Designing a minibinder against a zinc-binding protein

This site on a zinc-binding protein posed a mixed chemical problem. Its helices and loops presented many nonpolar side chains, interspersed with charged residues and exposed backbone. A binder had to cover the greasy surface without stranding polar groups away from water.

Target sequence: MSEEKGVEWKAGKNTHENIVYACFGGLSNTGITAAMAAMEVVKELGLQKVAIGCLAGLPTKVDPVYGKTRAAVKVVTVDGCPFECGKKIVEAAGFKIAKSIVLTRDVGMKKKALHEDIITNNTKPLMEYLSKDDIEKAKELIIKAILSP

Starting binder sequence: SKRRVRELRRESLENGGELSDEQMKELRSILEKAIEEDDAQLVGMIAMFADMMPLISFMNGNEKLLTFAAIITSMTDKYAMRKVMEDEAANS

The 92-residue binder met the target mainly through its third and fourth helices. All structures and outcomes here were computed predictions, untested by experiment. Each mutant was made from the best design so far, and only the binder was mutated.

1. The first mutant had glutamine in place of Asp77, a helix 4 residue that hydrogen-bonded to the backbone of target Phe24 and lay against target Leu55. Predicted affinity increased, and the mutation was kept. Gln77 retained the Leu55 contact but not, in this model, the hydrogen bond. A neutral amide was probably easier to bury there than a carboxylate.

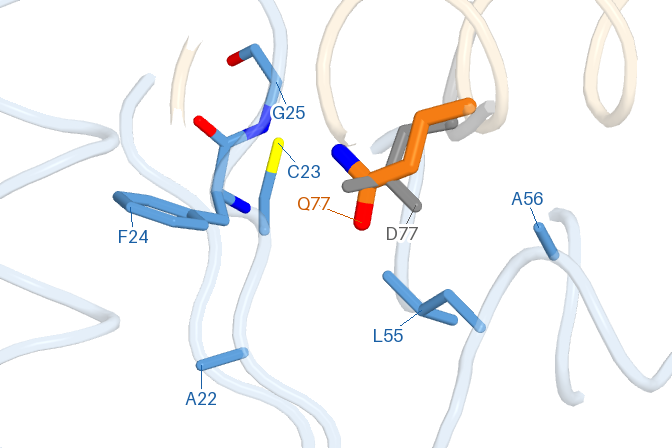
Glutamine (orange) in place of Asp77 (gray), with target residues including Phe24 and Leu55 in blue. Each close-up shows one of several predicted models, with close polar atoms joined by dashes; the discussion ignores those that don't recur across predictions.

2. Valine in place of Thr67 came together with glutamine in place of Tyr79, both in helix 4. The threonine had grazed target Ile118 and Leu126, while the tyrosine had rested on target Thr60. Computed binding went down sharply, and the pair was dropped. No reliable pose emerged. Losing the aromatic ring may have mattered, but neither mutation was tested alone.

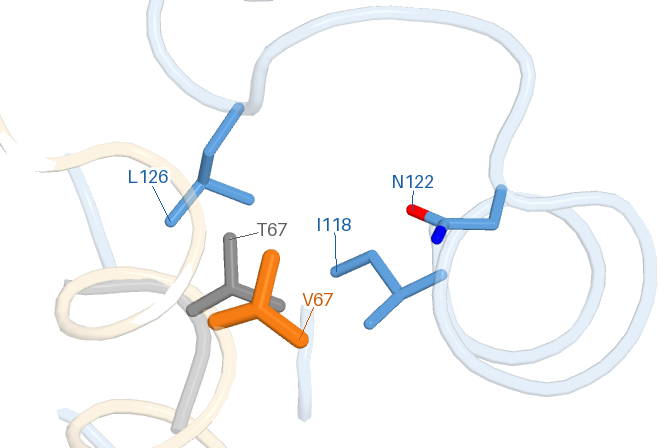
Valine in place of Thr67, overlaid on the earlier pose beside target Ile118, Asn122 and Leu126.

3. Phenylalanine was put in place of Glu63, which sat early in helix 4 and brushed target Pro125, Leu126 and Met127. This was a far poorer predicted binder and was set aside. It could not be placed on the target with confidence, so perhaps this edge position needed a polar side chain.

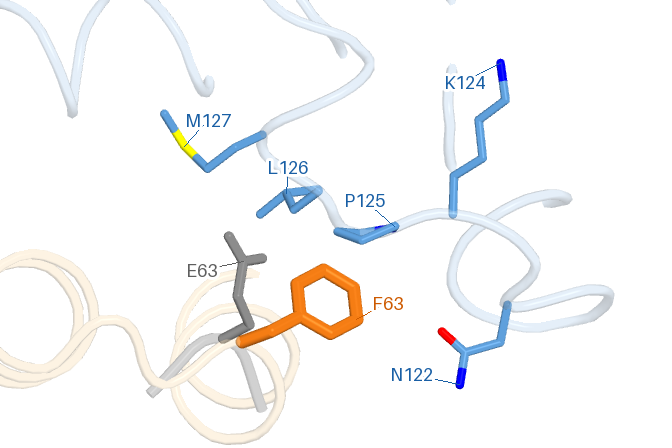
Phenylalanine in place of Glu63, overlaid on the earlier pose near target Pro125, Leu126 and Met127.

4. Isoleucine in place of Glu63 offered the same three target residues a smaller, branched hydrocarbon. The mutation was predicted to be strongly deleterious, and glutamate stayed. The pose was again uncertain, suggesting that the trouble went beyond the bulk of a ring.

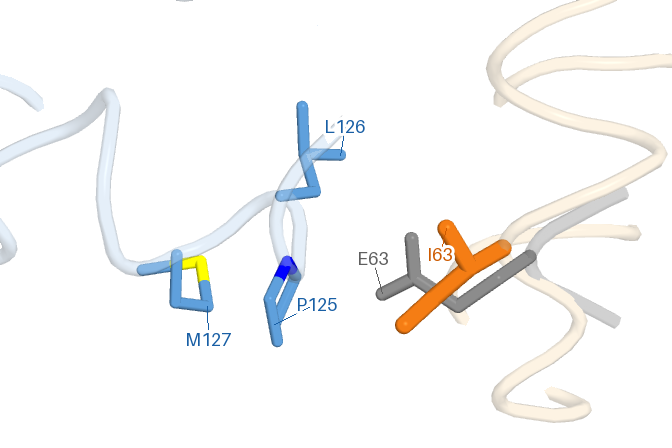
Isoleucine in place of Glu63, with target Pro125, Leu126 and Met127.

5. In helix 3, glycine went in place of Ala40, which had made only glancing contact with target Thr60. Predicted affinity decreased greatly, so alanine was retained. There was no dependable pose to inspect, but glycine's flexibility may have destabilized the helix.

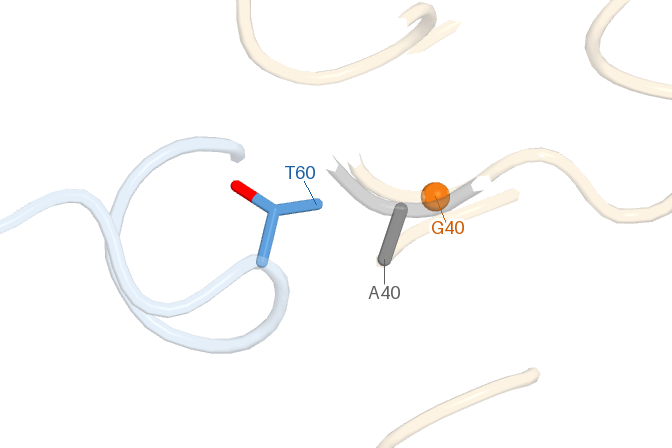
Glycine in place of Ala40, near target Thr60.

6. Tyrosine was tried in place of Asp51, a helix 3 residue lying against target Cys54. The mutant was predicted to bind better and became the best design so far. Tyr51 spread across target Ile52, Gly53 and Cys54, while binder Met48 gained contacts with target Cys54 and Val65, and binder Glu63 settled against target Pro125. Either broader packing or removal of the charge could have helped.

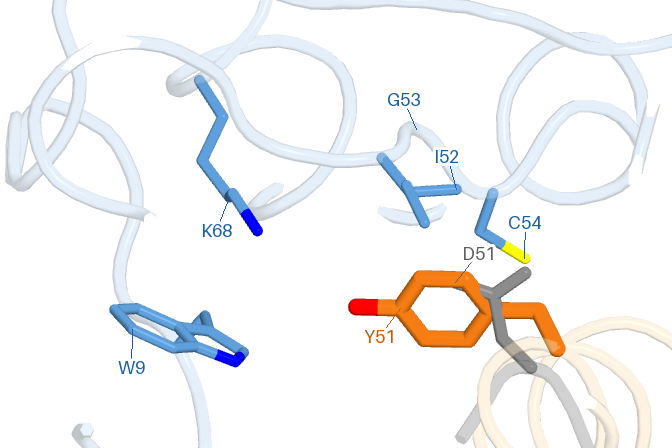
Tyrosine in place of Asp51, with target Trp9, Ile52, Gly53, Cys54 and Lys68.

7. Histidine was put in place of Arg28, which reached from helix 2 to form a salt bridge with target Glu116. Computed binding went down, and arginine stayed. His28 made no lasting contact, presumably being too short and too weakly charged to maintain the bridge. A new contact between binder Ile71 and target Ile118 apparently did not compensate.

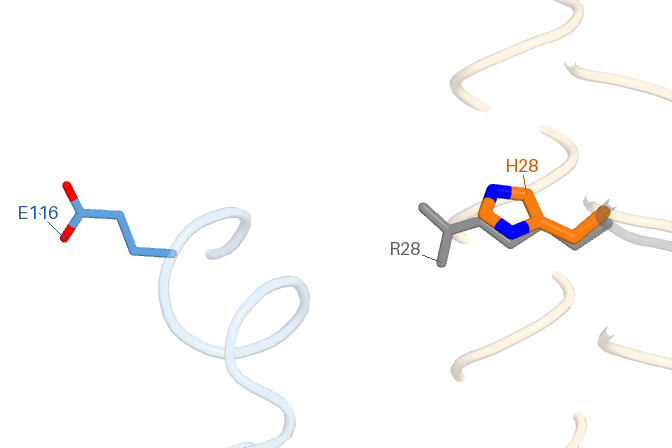
Histidine in place of Arg28, with target Glu116.

8. This mutant carried glutamate in place of Ile71, a helix 4 residue then nestled against target Glu116 and Ile119. It was predicted to bind much worse and was discarded. Glu71 found no stable partner, and binder Ser74 lost its contact with target Leu27. The carboxylate probably both sacrificed nonpolar packing and repelled target Glu116.

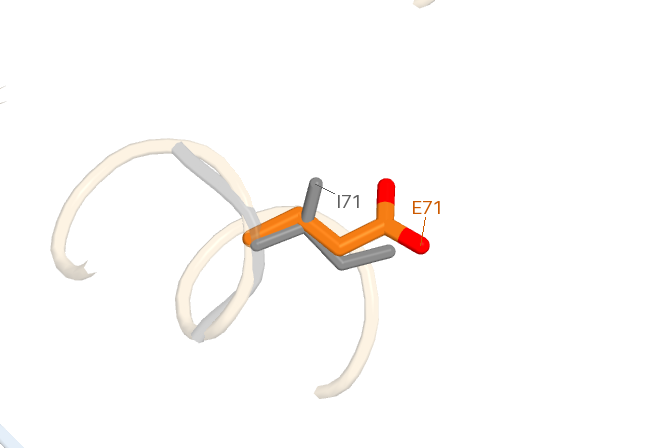
Glutamate in place of Ile71, with the earlier binder overlaid on the new pose.

9. Leucine went in place of Met59, a helix 3 residue with no persistent target contact at that stage. The mutation was predicted to be neutral and was not kept. Leu59 was equally unengaged, as seemed reasonable for a conservative exchange at the margin of the interface.

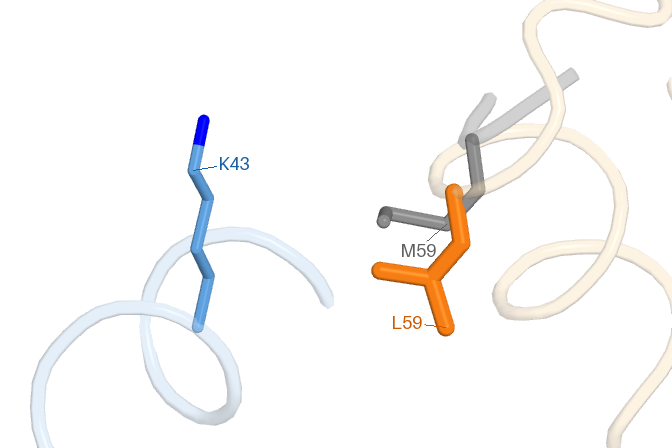
Leucine in place of Met59, near target Lys43.

10. Phenylalanine was introduced in place of Ser74 in helix 4, where serine had hydrogen-bonded to the backbone of target Gly26 and touched target Leu27. Predicted affinity decreased steeply, and serine remained. Phe74 touched both residues without the hydrogen bond, and binder Ala70 lost contact with target Phe24. The ring likely wedged the helix away from this loop.

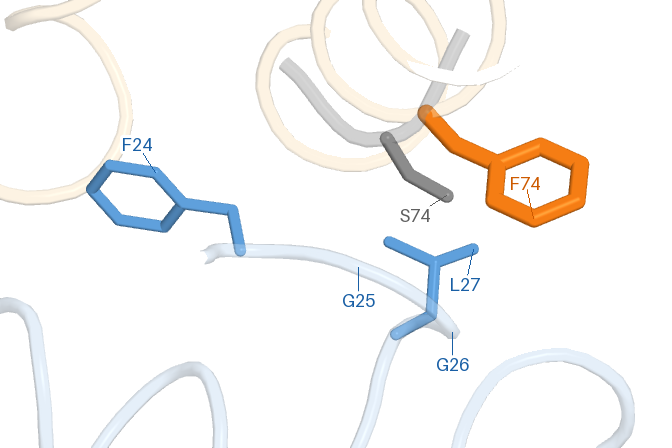
Phenylalanine in place of Ser74, beside target Phe24, Gly25, Gly26 and Leu27.

11. Tyrosine was put in place of Glu63, which now leaned on target Pro125. The result was a much poorer predicted binder, which was not pursued. Tyr63 only skimmed target residues Thr123 through Leu126. Elsewhere, binder Tyr51 gained a hydrogen bond to the backbone of target Ile52, and binder Phe58 and Thr67 met target Leu126 and Ile118, respectively. Those gains did not explain the outcome, although it fitted a preference for an acid at position 63.

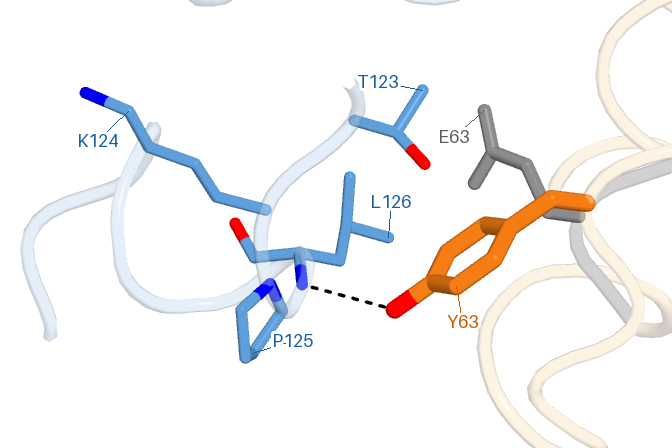
Tyrosine in place of Glu63 near target Thr123 through Leu126, with the earlier binder overlaid on the new pose.

12. Histidine in place of Gly44 was combined with valine in place of Tyr51, both in helix 3. The glycine had lain just within reach of target Thr60 and Val62, and the tyrosine had covered target Ile52 through Cys54. The combination was predicted to be highly deleterious and was rejected. With no trustworthy pose, crowding by histidine could not be distinguished from lost packing or poor helix formation with valine.

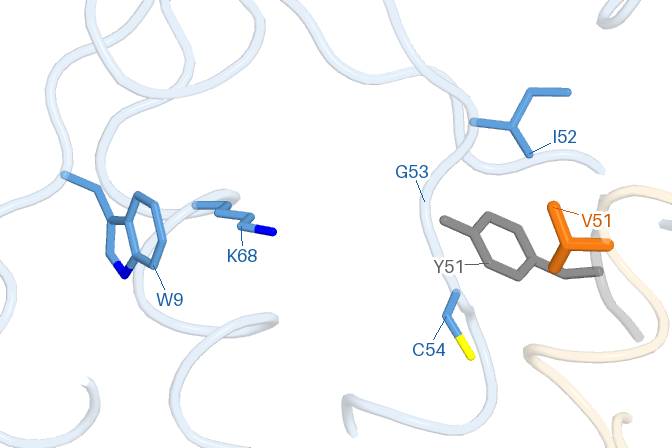
Valine in place of Tyr51, with target Ile52, Gly53 and Cys54.

13. Asparagine in place of Tyr51 was combined with alanine in place of Pro54, also in helix 3. The tyrosine had covered target Ile52 through Cys54, and the proline had touched target Phe24. Computed binding went up substantially, making this the best design so far. Asn51 hydrogen-bonded to the backbone of target Ile52 and stayed against Cys54, while Ala54 only grazed target Met39. Binder Leu55, Leu66 and Ile71 gained contacts with target Val42, Met36 and Ile118, respectively. Removing proline may have regularized the helix while the amide anchored it, but the two contributions were not separated.

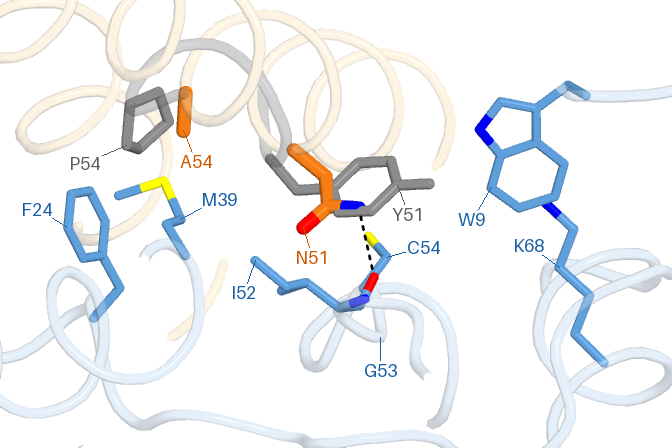
Asparagine in place of Tyr51 and alanine in place of Pro54, with target Phe24, Met39, Ile52 and Cys54.

14. Serine in place of Lys33, in helix 2, accompanied glutamine in place of Glu88, in helix 4. Neither original residue had consistently touched the target. Predicted affinity was essentially unchanged, and the pair was left behind. The replacements were similarly detached, probably facing solvent.

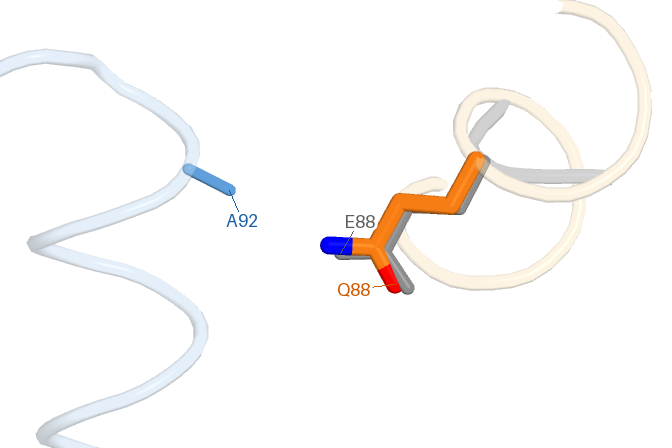
Glutamine in place of Glu88, near target Ala92.

15. Helix 4 received aspartate in place of Glu63 and isoleucine in place of Thr73, which had contacted target Pro125 and Phe24, respectively. Computed binding held about level, and neither mutation was adopted. Both contacts survived, although binder Asn51 and Gln77 lost their hydrogen bonds to the target backbone. Keeping the charge may have made aspartate tolerable where the larger, uncharged replacements were not.

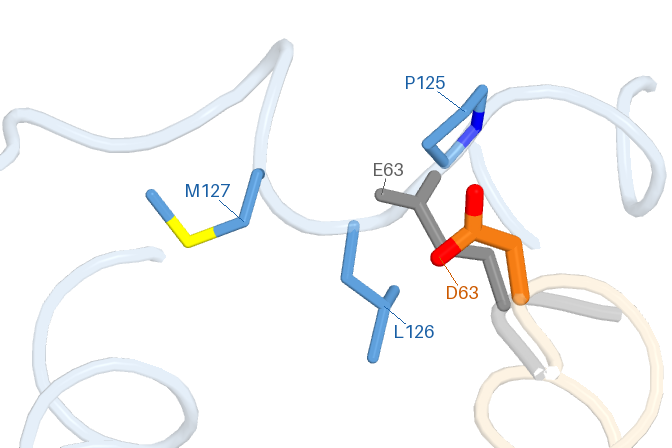
Aspartate in place of Glu63, with target Pro125, Leu126 and Met127.

16. Threonine went in place of Ser74, which lay against target Leu27. The mutant was predicted to bind about equally well, and serine was retained. Thr74 touched target Gly26 and Leu27, and binder Thr67 reached target Leu126, but binder Gln77 lost its hydrogen bond to target Phe24. There seemed to be room here for a methyl group, though not for a phenyl ring.

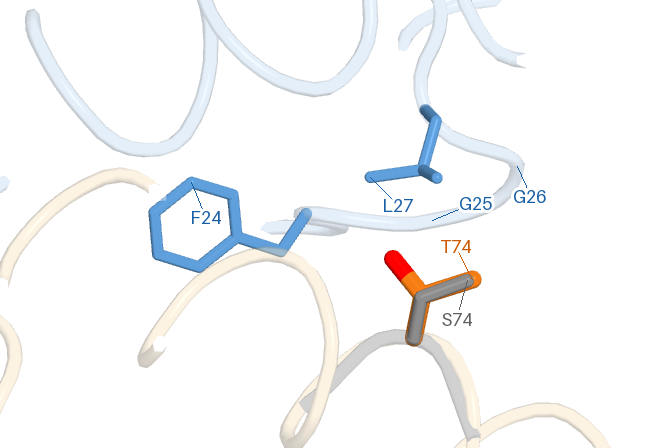
Threonine in place of Ser74, beside target Gly26 and Leu27.

17. Tyrosine was put in place of Ala80, whose methyl group projected from helix 4 against target Ala56 and Pro59. A large decrease in predicted affinity followed, and alanine stayed. No convincing pose was found, most likely because this close approach left no space for a ring.

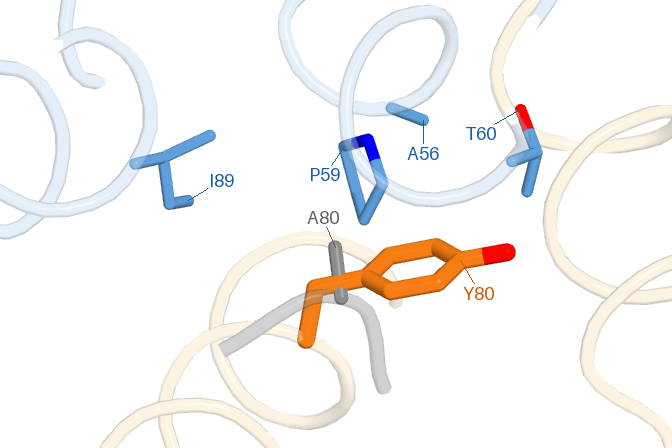
Tyrosine in place of Ala80, with target Ala56, Pro59, Thr60 and Ile89.

18. Aspartate in place of Glu63 was paired with threonine in place of Ser74, at positions touching target Pro125 and Leu27, respectively. Together they were predicted to be neutral and were not carried forward. Both contacts persisted and Thr74 added target Gly26, again suggesting tolerance of conservative changes.

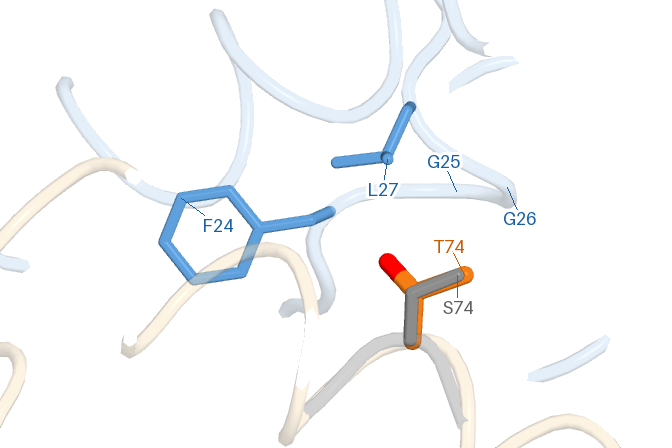
Threonine in place of Ser74, with target Phe24 through Leu27.

The best design overall was mutant 13, with glutamine in place of Asp77, asparagine in place of Asp51 and alanine in place of Pro54. It was a far better predicted binder than the starting design, with a confidently modelled interface.

Final binder sequence: SKRRVRELRRESLENGGELSDEQMKELRSILEKAIEEDDAQLVGMIAMFANMMALISFMNGNEKLLTFAAIITSMTQKYAMRKVMEDEAANS

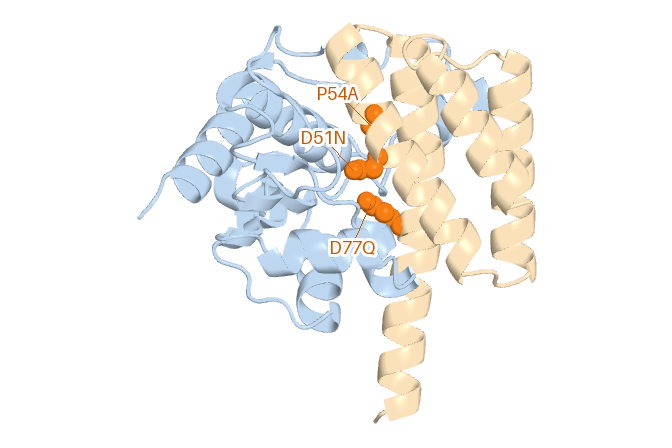
The final complex, with the target pale blue, the binder pale orange and the mutated side chains as orange spheres.

The predictions favored a largely nonpolar face on two helices. From binder helix 3, Met48 covered target Cys54, Val62 and Val65, while Leu55 and Phe58 met the target helix around Met39. From helix 4, Leu66, Ala70 and Ile71 met target Leu126, Phe24 and Ile118, respectively, and Met81 and Val84 flanked target Ile89. Of these binder residues, only Ile71 was probed by mutation. Near the backbone of target Ile52 and Phe24, the favored design had neutral amides at binder positions 51 and 77, alongside alanine at 54.

The predictions also favored small side chains at binder positions 74 and 80, an acid at 63 and arginine at 28. They argued against aromatic rings at 74 or 80, large uncharged residues at 63, a negative charge at 71 and glycine at 40.